# Tuning a nanobody against a DUF465 protein

The target is a DUF465 domain-containing protein from Myxococcia, possibly a single domain of it: MQPAMVSQDEQFELLERLAVEHSALERRLTELDSYHSLTAQEELERAQVKKLKLQKKDHIEGLSRITGIA

The starting nanobody, numbered sequentially along its chain: QVQLVESVGGLVQPGDSLRLSCAASGPTYTIRWMAWFRQVPGKEREFVSHIGRAGITNYADSVEGRFTISRDSAKRTVYLQMNTLAPEDTAAYYCAAKSRFTVSLSDPDYYDSWGQGTLVTVSS

The two are predicted to dock like this:
């Protein structure tokens, strides 16, 4: 049996979960960016959200390239 | 191309429930995401919920816990079950679909097929 039979559906599911997680981080970042000023804790959260958002995007792009899913 | 037809909306009381449906036709196998957006006059179109081809869902914070997106087994009709409706939910509701897999799931500019919209009014 070919490993590629681990299926487009499973690959799509993983990509969908990553896209939803990225979307949630994007919405949180937008909310933080809308504040007039941020507390120190909020500044730390903003930095972490930016980092996690980038990591999710890189993961999605890498997985899409390796699997051929555009 | 893909065509989307929403059910008739309605006028309901606060606290009521309403279920919208959106039937897709044409090359529906190309659809990666289906979504609901809503628009209050004078404001921009607002993301409500989306569902992916694999069944992964997401919701705007303002509706999470009250609204549920789902679809039929043939994956051609998407539903929005709206519970505990409030006057703030009054809007034109639009069904949308996109065939490209991207991370821009809440941005209406990335959806390539749209229904004509259906009005939901929650009386005050």
């Amino acid at each position: 049996m070919q490993p590629a039979m681990v299926s487009q559906d499973e690959q799509f599911e993983l990509l969908e979960r990553l896209a939803v997680e990225h979307s949630a981080l994007e919405r949180r970042l937008t909310e933080l960016d809308s504040y007039h000023s941020l507390t120190a804790q909020e500044e730390l959260e903003r930095a972490q959200v930016k980092k996690l958002k980038l990591q999710k995007k890189d993961h999605i792009e890498g997985l899409s390239r390796i699997t051929g899913i555009a | 191309q893909v065509q989307l037809v929403e059910s008739v909306g309605g006028l309901v009381q606060p606290g009521d429930s309403l279920r919208l449906s959106c039937a897709a036709s044409g090359p529906t196998y190309t659809i990666r995401w289906m979504a609901w957006f809503r628009q209050v006059p004078g404001k921009e179109r607002e993301f409500v919920s989306h569902i992916g081809r694999a069944g992964i869902t997401n919701y705007a914070d303002s509706v999470e816990g009250r609204f549920t997106i789902s679809r039929d087994s043939a994956k051609r009709t998407v539903y929005l079950q709206m519970n505990t409706l409030a006057p703030e939910d009054t809007a034109a509701y639009y069904c949308a679909a996109k065939s490209r897999f991207t991370v821009s799931l809440s941005d209406p500019d990335y959806y390539d097929s749209w229904g004509q919209g259906t009005l939901v009014t929650v009386s005050s």

All structures and binding outcomes here are computed, not measured.

## The loops around the target's Ala19 and Val20

The first candidate puts alanine in place of the binder's Trp33 (CDR1), methionine in place of Lys98 and isoleucine in place of Leu105 (both CDR3). Trp33 rests against the target's Glu16 and Val20, Leu105 against Ala19 and Val20, and Lys98 has no lasting contact. Relative to the start, this is predicted to bind about the same, so it is set aside. Ala33 lets go of the target while Ile105 adds Ser23, suggesting that the tryptophan is dispensable or its loss is offset.

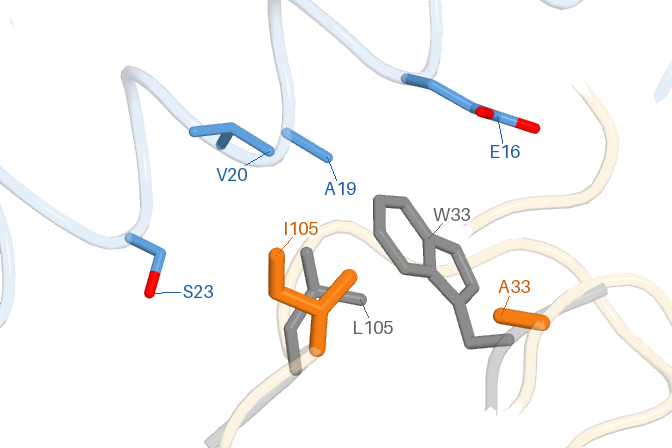
Mutations to Ile105 and Ala33 near the target's Glu16, Ala19, Val20 and Ser23, with old side chains gray, new ones orange and target residues blue. In every panel, a dashed line is a polar contact in that particular model; some don't hold up in repeat predictions, and the text doesn't count them.

Next come leucine in place of Asn58 (CDR2), glycine in place of Phe101 and arginine in place of Thr102 (both CDR3). Asn58 meets the target's Val20, Phe101 covers Leu15 and Ile60, and Thr102 grazes Ala19. Against the start, the candidate loses on predicted binding. No reliable binding arrangement emerges. Stripping an aromatic ring from a hydrophobic patch is a plausible cause, though not an isolated one.

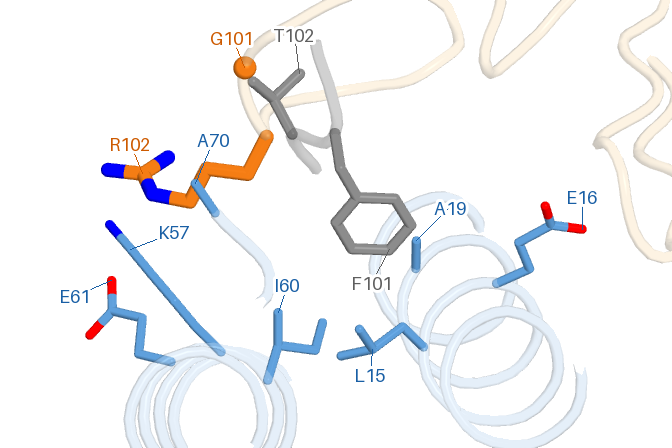
Mutations to Gly101 and Arg102, overlaid on the earlier pose, near the target's Leu15, Ala19 and Ile60.

## CDR2 and the target's Glu16

Another candidate has lysine in place of Arg32, leucine in place of Ala54 and serine in place of Asn58. Arg32 touches the target's Phe12 and Asn58 touches Val20, while Ala54 meets Phe12 and Glu13 and hydrogen-bonds to Glu16 through its backbone. These swaps are predicted to leave an equally good binder, and the start stays. Leu54 keeps the bond and adds packing against Glu16, but Lys32 and Ser58 only brush the target. Gains and losses may cancel.

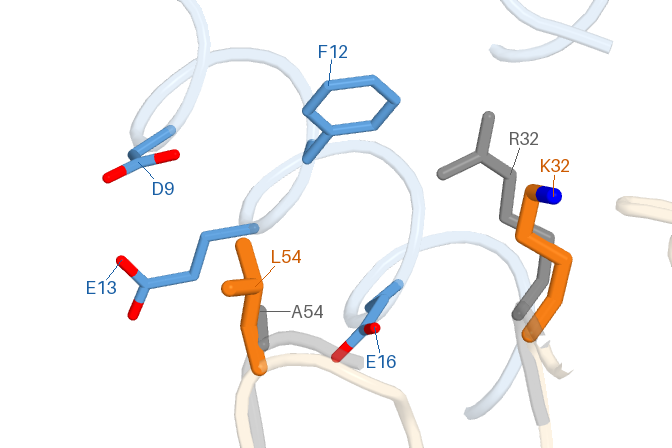
Mutations to Leu54 and Lys32 beside the target's Phe12, Glu13 and Glu16.

Within CDR2, asparagine goes in place of His50, serine in place of Gly52 and threonine in place of Gly55. His50 skims the target's Val20, and both glycines skim Glu16. Here the mutations lower predicted binding, and the complex cannot be modelled with confidence. Glycine permits tight turns and close approaches, so added side chains may distort the loop.

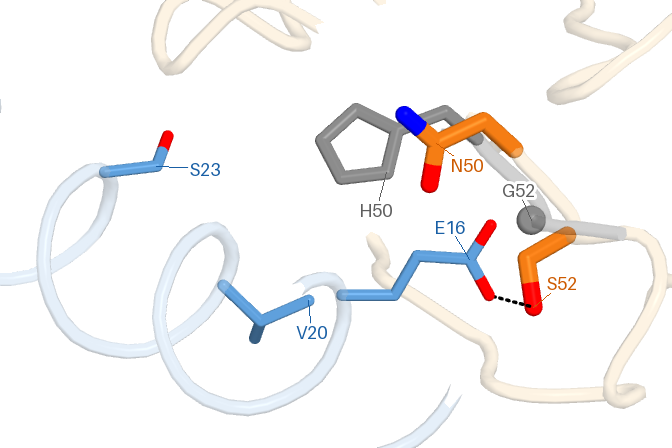
Mutations to Ser52 and Asn50 near the target's Glu16, Val20 and Ser23.

Now try glycine in place of Ala54, valine in place of Ile56 and methionine in place of Leu105. Ala54 sits by the target's Phe12, Glu13 and Glu16, Ile56 along Glu13, Glu16 and Arg17, and Leu105 on Ala19 and Val20. Relative to the start, this is predicted to bind better, and it becomes the best design so far.

Gly54 keeps only its backbone bond to Glu16, Val56 adds one to its packing, and Met105 covers what leucine did. The binder's Lys75 gains a salt bridge to the target's Asp9, while the binder's Ser106 loses a hydrogen bond to Ser23. Smaller side chains may let CDR2 settle around Glu16, though no mutation can take sole credit.

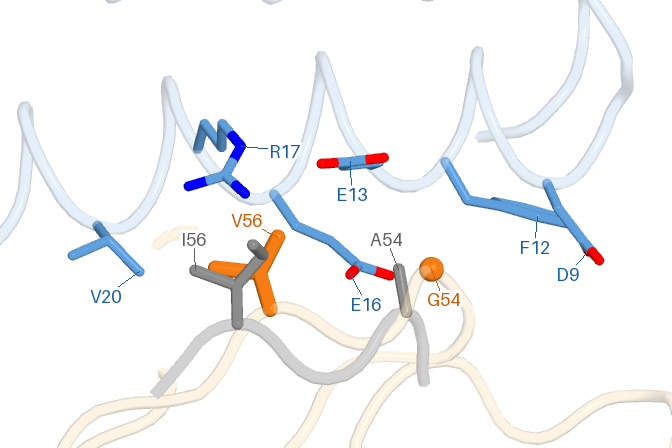
Mutations to Val56 and Gly54 beside the target's Phe12, Glu13, Glu16 and Arg17.

On that design, alanine goes in place of Trp33, lysine in place of Arg53 and isoleucine in place of Met105. Trp33 touches the target's Glu16, Arg53 touches Phe12 and bonds to Glu16 through its backbone, and Met105 covers Ala19 and Val20. Against the best design so far, this roughly ties on computed binding and is not kept. Lys53 and Ile105 reproduce the old contacts, and Ala33 makes none. Again the tryptophan looks expendable, at least in this company.

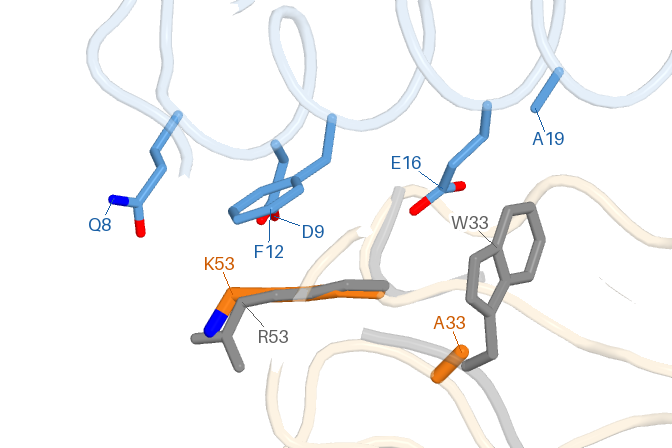
Mutations to Lys53 and Ala33 near the target's Phe12, Glu16 and Ala19.

The next candidate takes glutamine in place of Arg32, tyrosine in place of Gly54 and isoleucine in place of Met105. The old residues meet the target's Phe12, Glu16, and Ala19 with Val20, respectively. The swaps are expected to leave a weaker binder. Gln32 hydrogen-bonds to Glu16 and Tyr54 spreads over Phe12, Glu13 and Glu16, but the binder's Arg53 leaves Phe12, Val56 leaves Glu13, and the Lys75 salt bridge breaks. The ring may displace its neighbors.

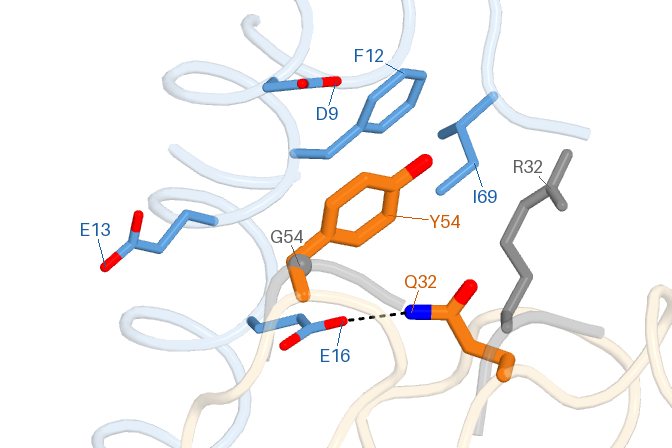
Mutations to Tyr54 and Gln32 near the target's Asp9, Phe12, Glu13 and Glu16.

## CDR3 and its neighbors along the target's helices

Consider tyrosine in place of Trp33, serine in place of Gly54 and tryptophan in place of Val103. The first two old residues contact the target's Glu16, and Val103 nestles against Ala19 and His22. Here predicted binding drops sharply, with no dependable placement of the nanobody. Tryptophan may be too large for the valine's niche, but the other mutations could contribute.

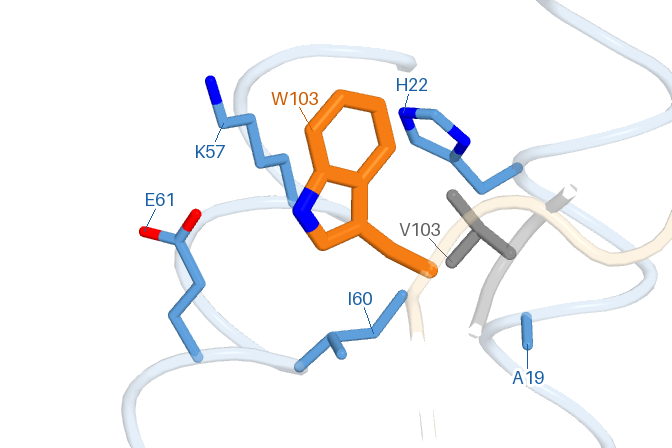
The mutation to Trp103 among the target's Ala19, His22, Lys57 and Ile60.

Then come asparagine in place of Trp33, tyrosine in place of Gly54 and glutamate in place of Phe101. All three old residues touch the target's Glu16, and Phe101 also reaches Leu15, Ala19, Ile60 and Ala70. Relative to the best design so far, this is predicted to bind far worse. The modelled complex is too uncertain to read, but a negative charge on a greasy patch beside Glu16 is a likely liability.

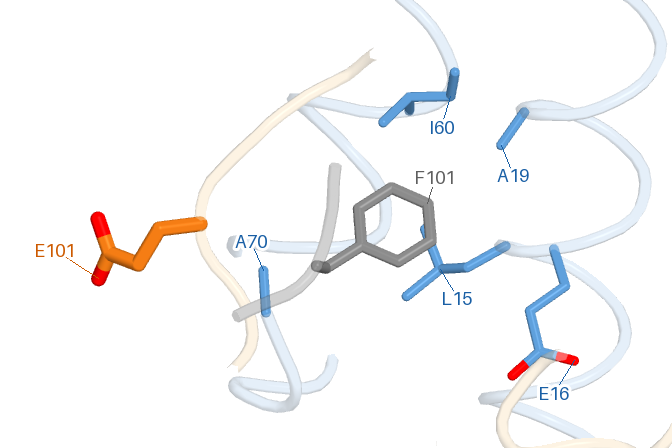
The mutation to Glu101, overlaid on the earlier pose, near the target's Leu15, Glu16 and Ile60.

Another trio is lysine in place of Arg53, tyrosine in place of Phe101 and glutamate in place of Ser106. Arg53 meets the target's Phe12 and Glu16, Phe101 fills the patch around Leu15, and Ser106 just brushes Ser23. Against the best design so far, this wins on predicted binding, and all three mutations carry forward.

Lys53 keeps arginine's contacts. Tyr101 lies against Phe12, Leu15, Glu16, Ile69 and Ala70, hydrogen-bonds to Glu16 and pairs backbones with Ala70. Glu106 rests against Ser23 and forms a salt bridge with Arg27. Tyrosine offers both a ring and a hydrogen-bond donor, and glutamate complements arginine's charge, so either or both could explain the gain.

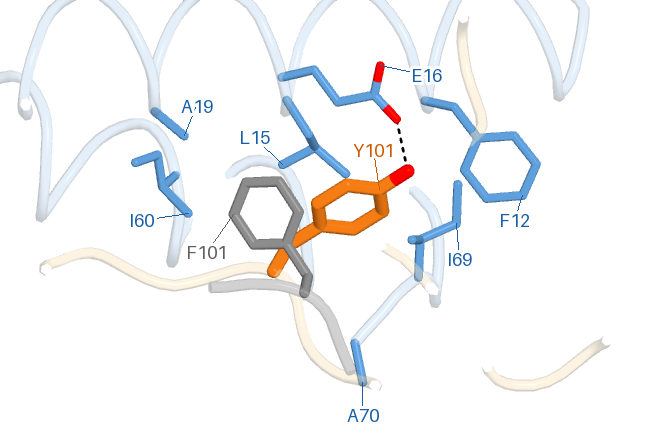
The mutation to Tyr101 among the target's Phe12, Leu15, Glu16, Ile69 and Ala70.

The following candidate restores arginine in place of Lys53, isoleucine in place of Val56 and serine in place of Glu106. Lys53 and Val56 line the target's Phe12, Glu13, Glu16 and Arg17, and Glu106 pairs with Arg27. These swaps are predicted to leave a much weaker binder. Arg53 and Ile56 retain the contacts, but Ser106 merely grazes Ser23. The lost salt bridge is the clearest suspect, and Tyr101 evidently cannot sustain the gain alone.

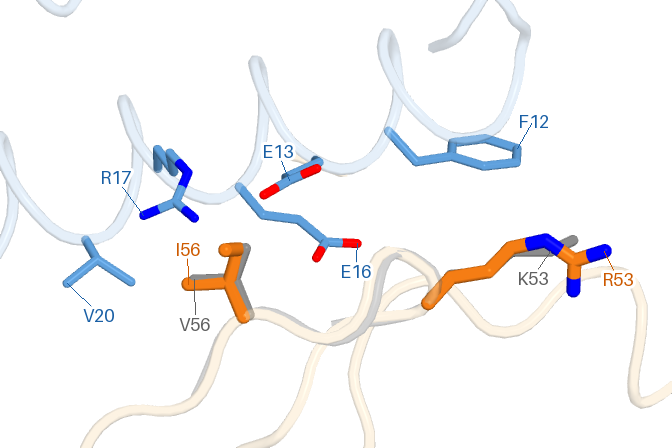
Mutations to Ile56 and Arg53 beside the target's Phe12, Glu13, Glu16 and Arg17.

Next are glutamate in place of Arg32, tyrosine in place of Gly54 and alanine in place of Arg100. Arg32 now hydrogen-bonds to the backbone of the target's Ala70, Gly54 bonds to Glu16, and Arg100 lightly touches Ala70. Here the mutations greatly lower predicted binding. Glu32 sits near the like-charged Glu16, Ala100 loses touch, and Tyr54 covers Phe12 while the binder's Lys53 and Tyr101 leave it. Tyr101 also loses its bond to Glu16. Repulsion and crowding may both contribute.

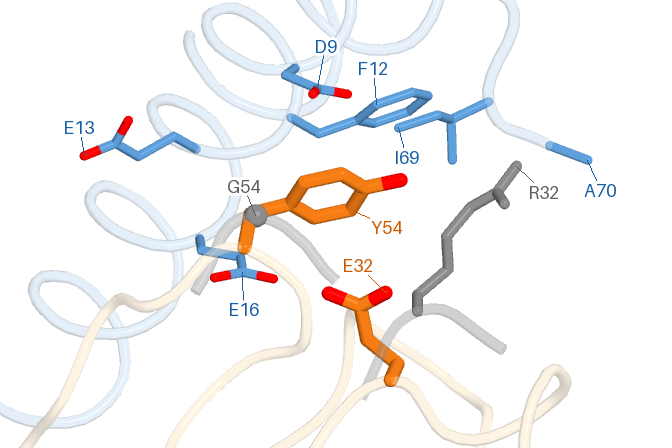
Mutations to Tyr54 and Glu32 near the target's Phe12, Glu16 and Ala70.

A single mutation puts proline in place of Ser104, which hydrogen-bonds to the target's Glu26. Relative to the best design so far, it is predicted to bind better, and it is kept. Pro104 gives up that bond and only skims His22. However, the binder's Tyr59 gains a backbone bond to the target's Arg27, its framework Asp61 forms a salt bridge there, and Val103 regains Ala19. Proline may stiffen CDR3 in a shape that seats the nanobody better.

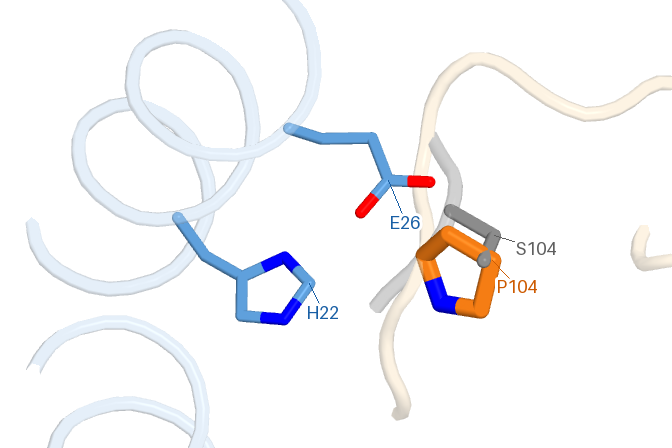
The mutation to Pro104 near the target's His22 and Glu26.

## Along the CDR2 face

Histidine goes in place of Val56, which touches the target's Glu13 and Glu16 and bonds to Glu16 through its backbone. Against the best design so far, this loses on computed binding by a wide margin. His56 hydrogen-bonds to both glutamates, but the backbone bond disappears, as do the binder's Lys53 contact with Phe12 and Tyr101 bond to Glu16. The larger, polar ring seems to disturb more than it adds.

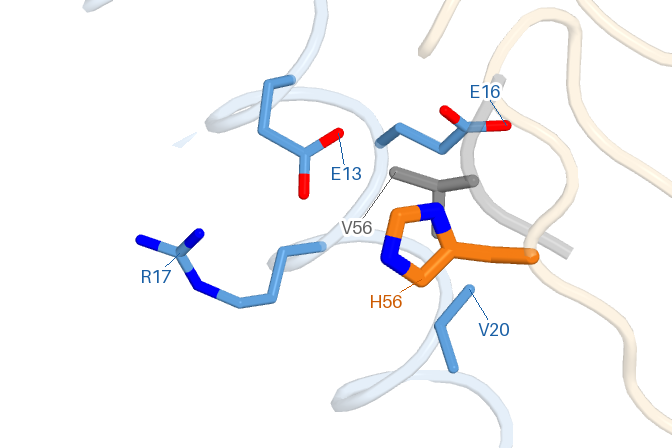
The mutation to His56 beside the target's Glu13, Glu16 and Arg17.

Phenylalanine goes in place of Tyr59, whose backbone bonds to the target's Arg27. The swap is expected to leave an equally good binder, so tyrosine stays. Phe59 makes the same bond, which presumably has no need of the side-chain hydroxyl.

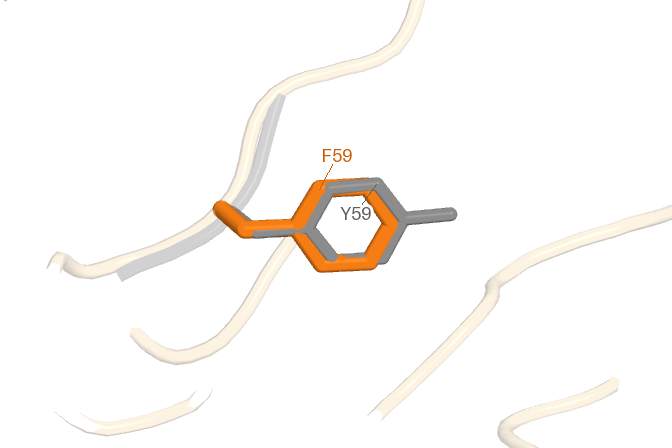
The mutation to Phe59, with no target residue close enough to draw.

Tryptophan goes in place of Lys53, which leans on the target's Phe12 and bonds to Glu16 through its backbone. Here the mutation keeps predicted binding steady, and lysine stays. Trp53 preserves both contacts, suggesting that this position needs some nonpolar surface more than a positive charge.

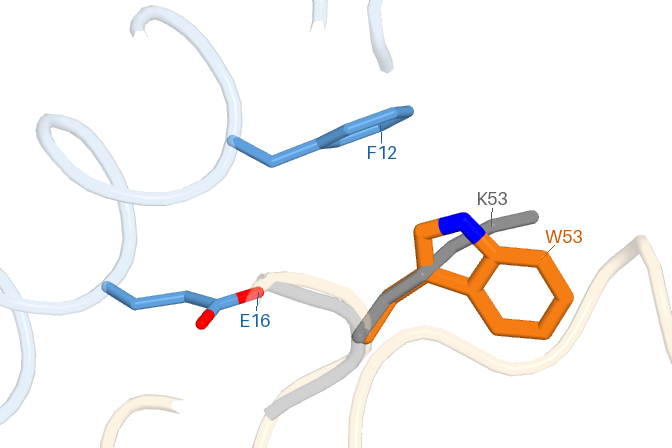
The mutation to Trp53 beside the target's Phe12 and Glu16.

## The whole interface

The best design overall carries Lys53, Gly54, Val56, Tyr101, Pro104, Met105 and Glu106. It is predicted to bind far better than the start, with moderate confidence in the modelled interface.

Its sequence: QVQLVESVGGLVQPGDSLRLSCAASGPTYTIRWMAWFRQVPGKEREFVSHIGKGGVTNYADSVEGRFTISRDSAKRTVYLQMNTLAPEDTAAYYCAAKSRYTVPMEDPDYYDSWGQGTLVTVSS

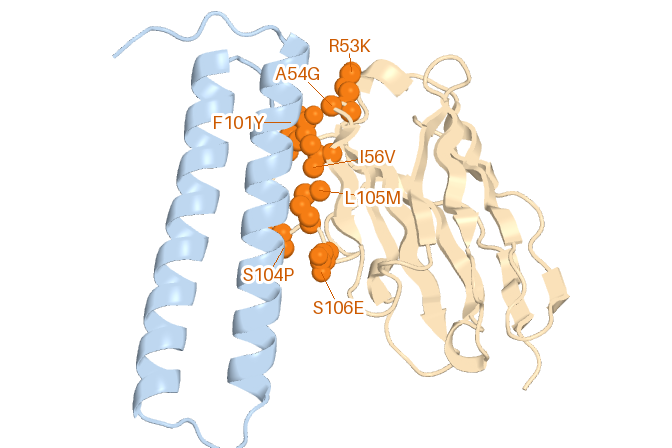
The final complex, with the target pale blue, the binder pale orange and side chains that differ from the start as orange spheres.

The predictions favor a binder that cups the target's Glu16 with the backbone of positions 53 to 56, with glycines at 54 and 55 and a compact valine at 56. Position 53 tolerates lysine or tryptophan against the target's Phe12. In CDR3, they favor an aromatic ring at 101, with tyrosine able to cover Leu15 and bond to Glu16, a small hydrophobe at 103, proline at 104 and an aliphatic side chain at 105 over Ala19. The target's Arg27 suits acidic partners, supplied by the binder's Glu106 and Asp61.

Histidine at binder position 56 is the clearest thing to avoid. On evidence from combined mutations, the predictions also disfavor glutamate at 32 or 101, glycine at 101, tyrosine at 54, tryptophan at 103, and side chains added at 52 and 55.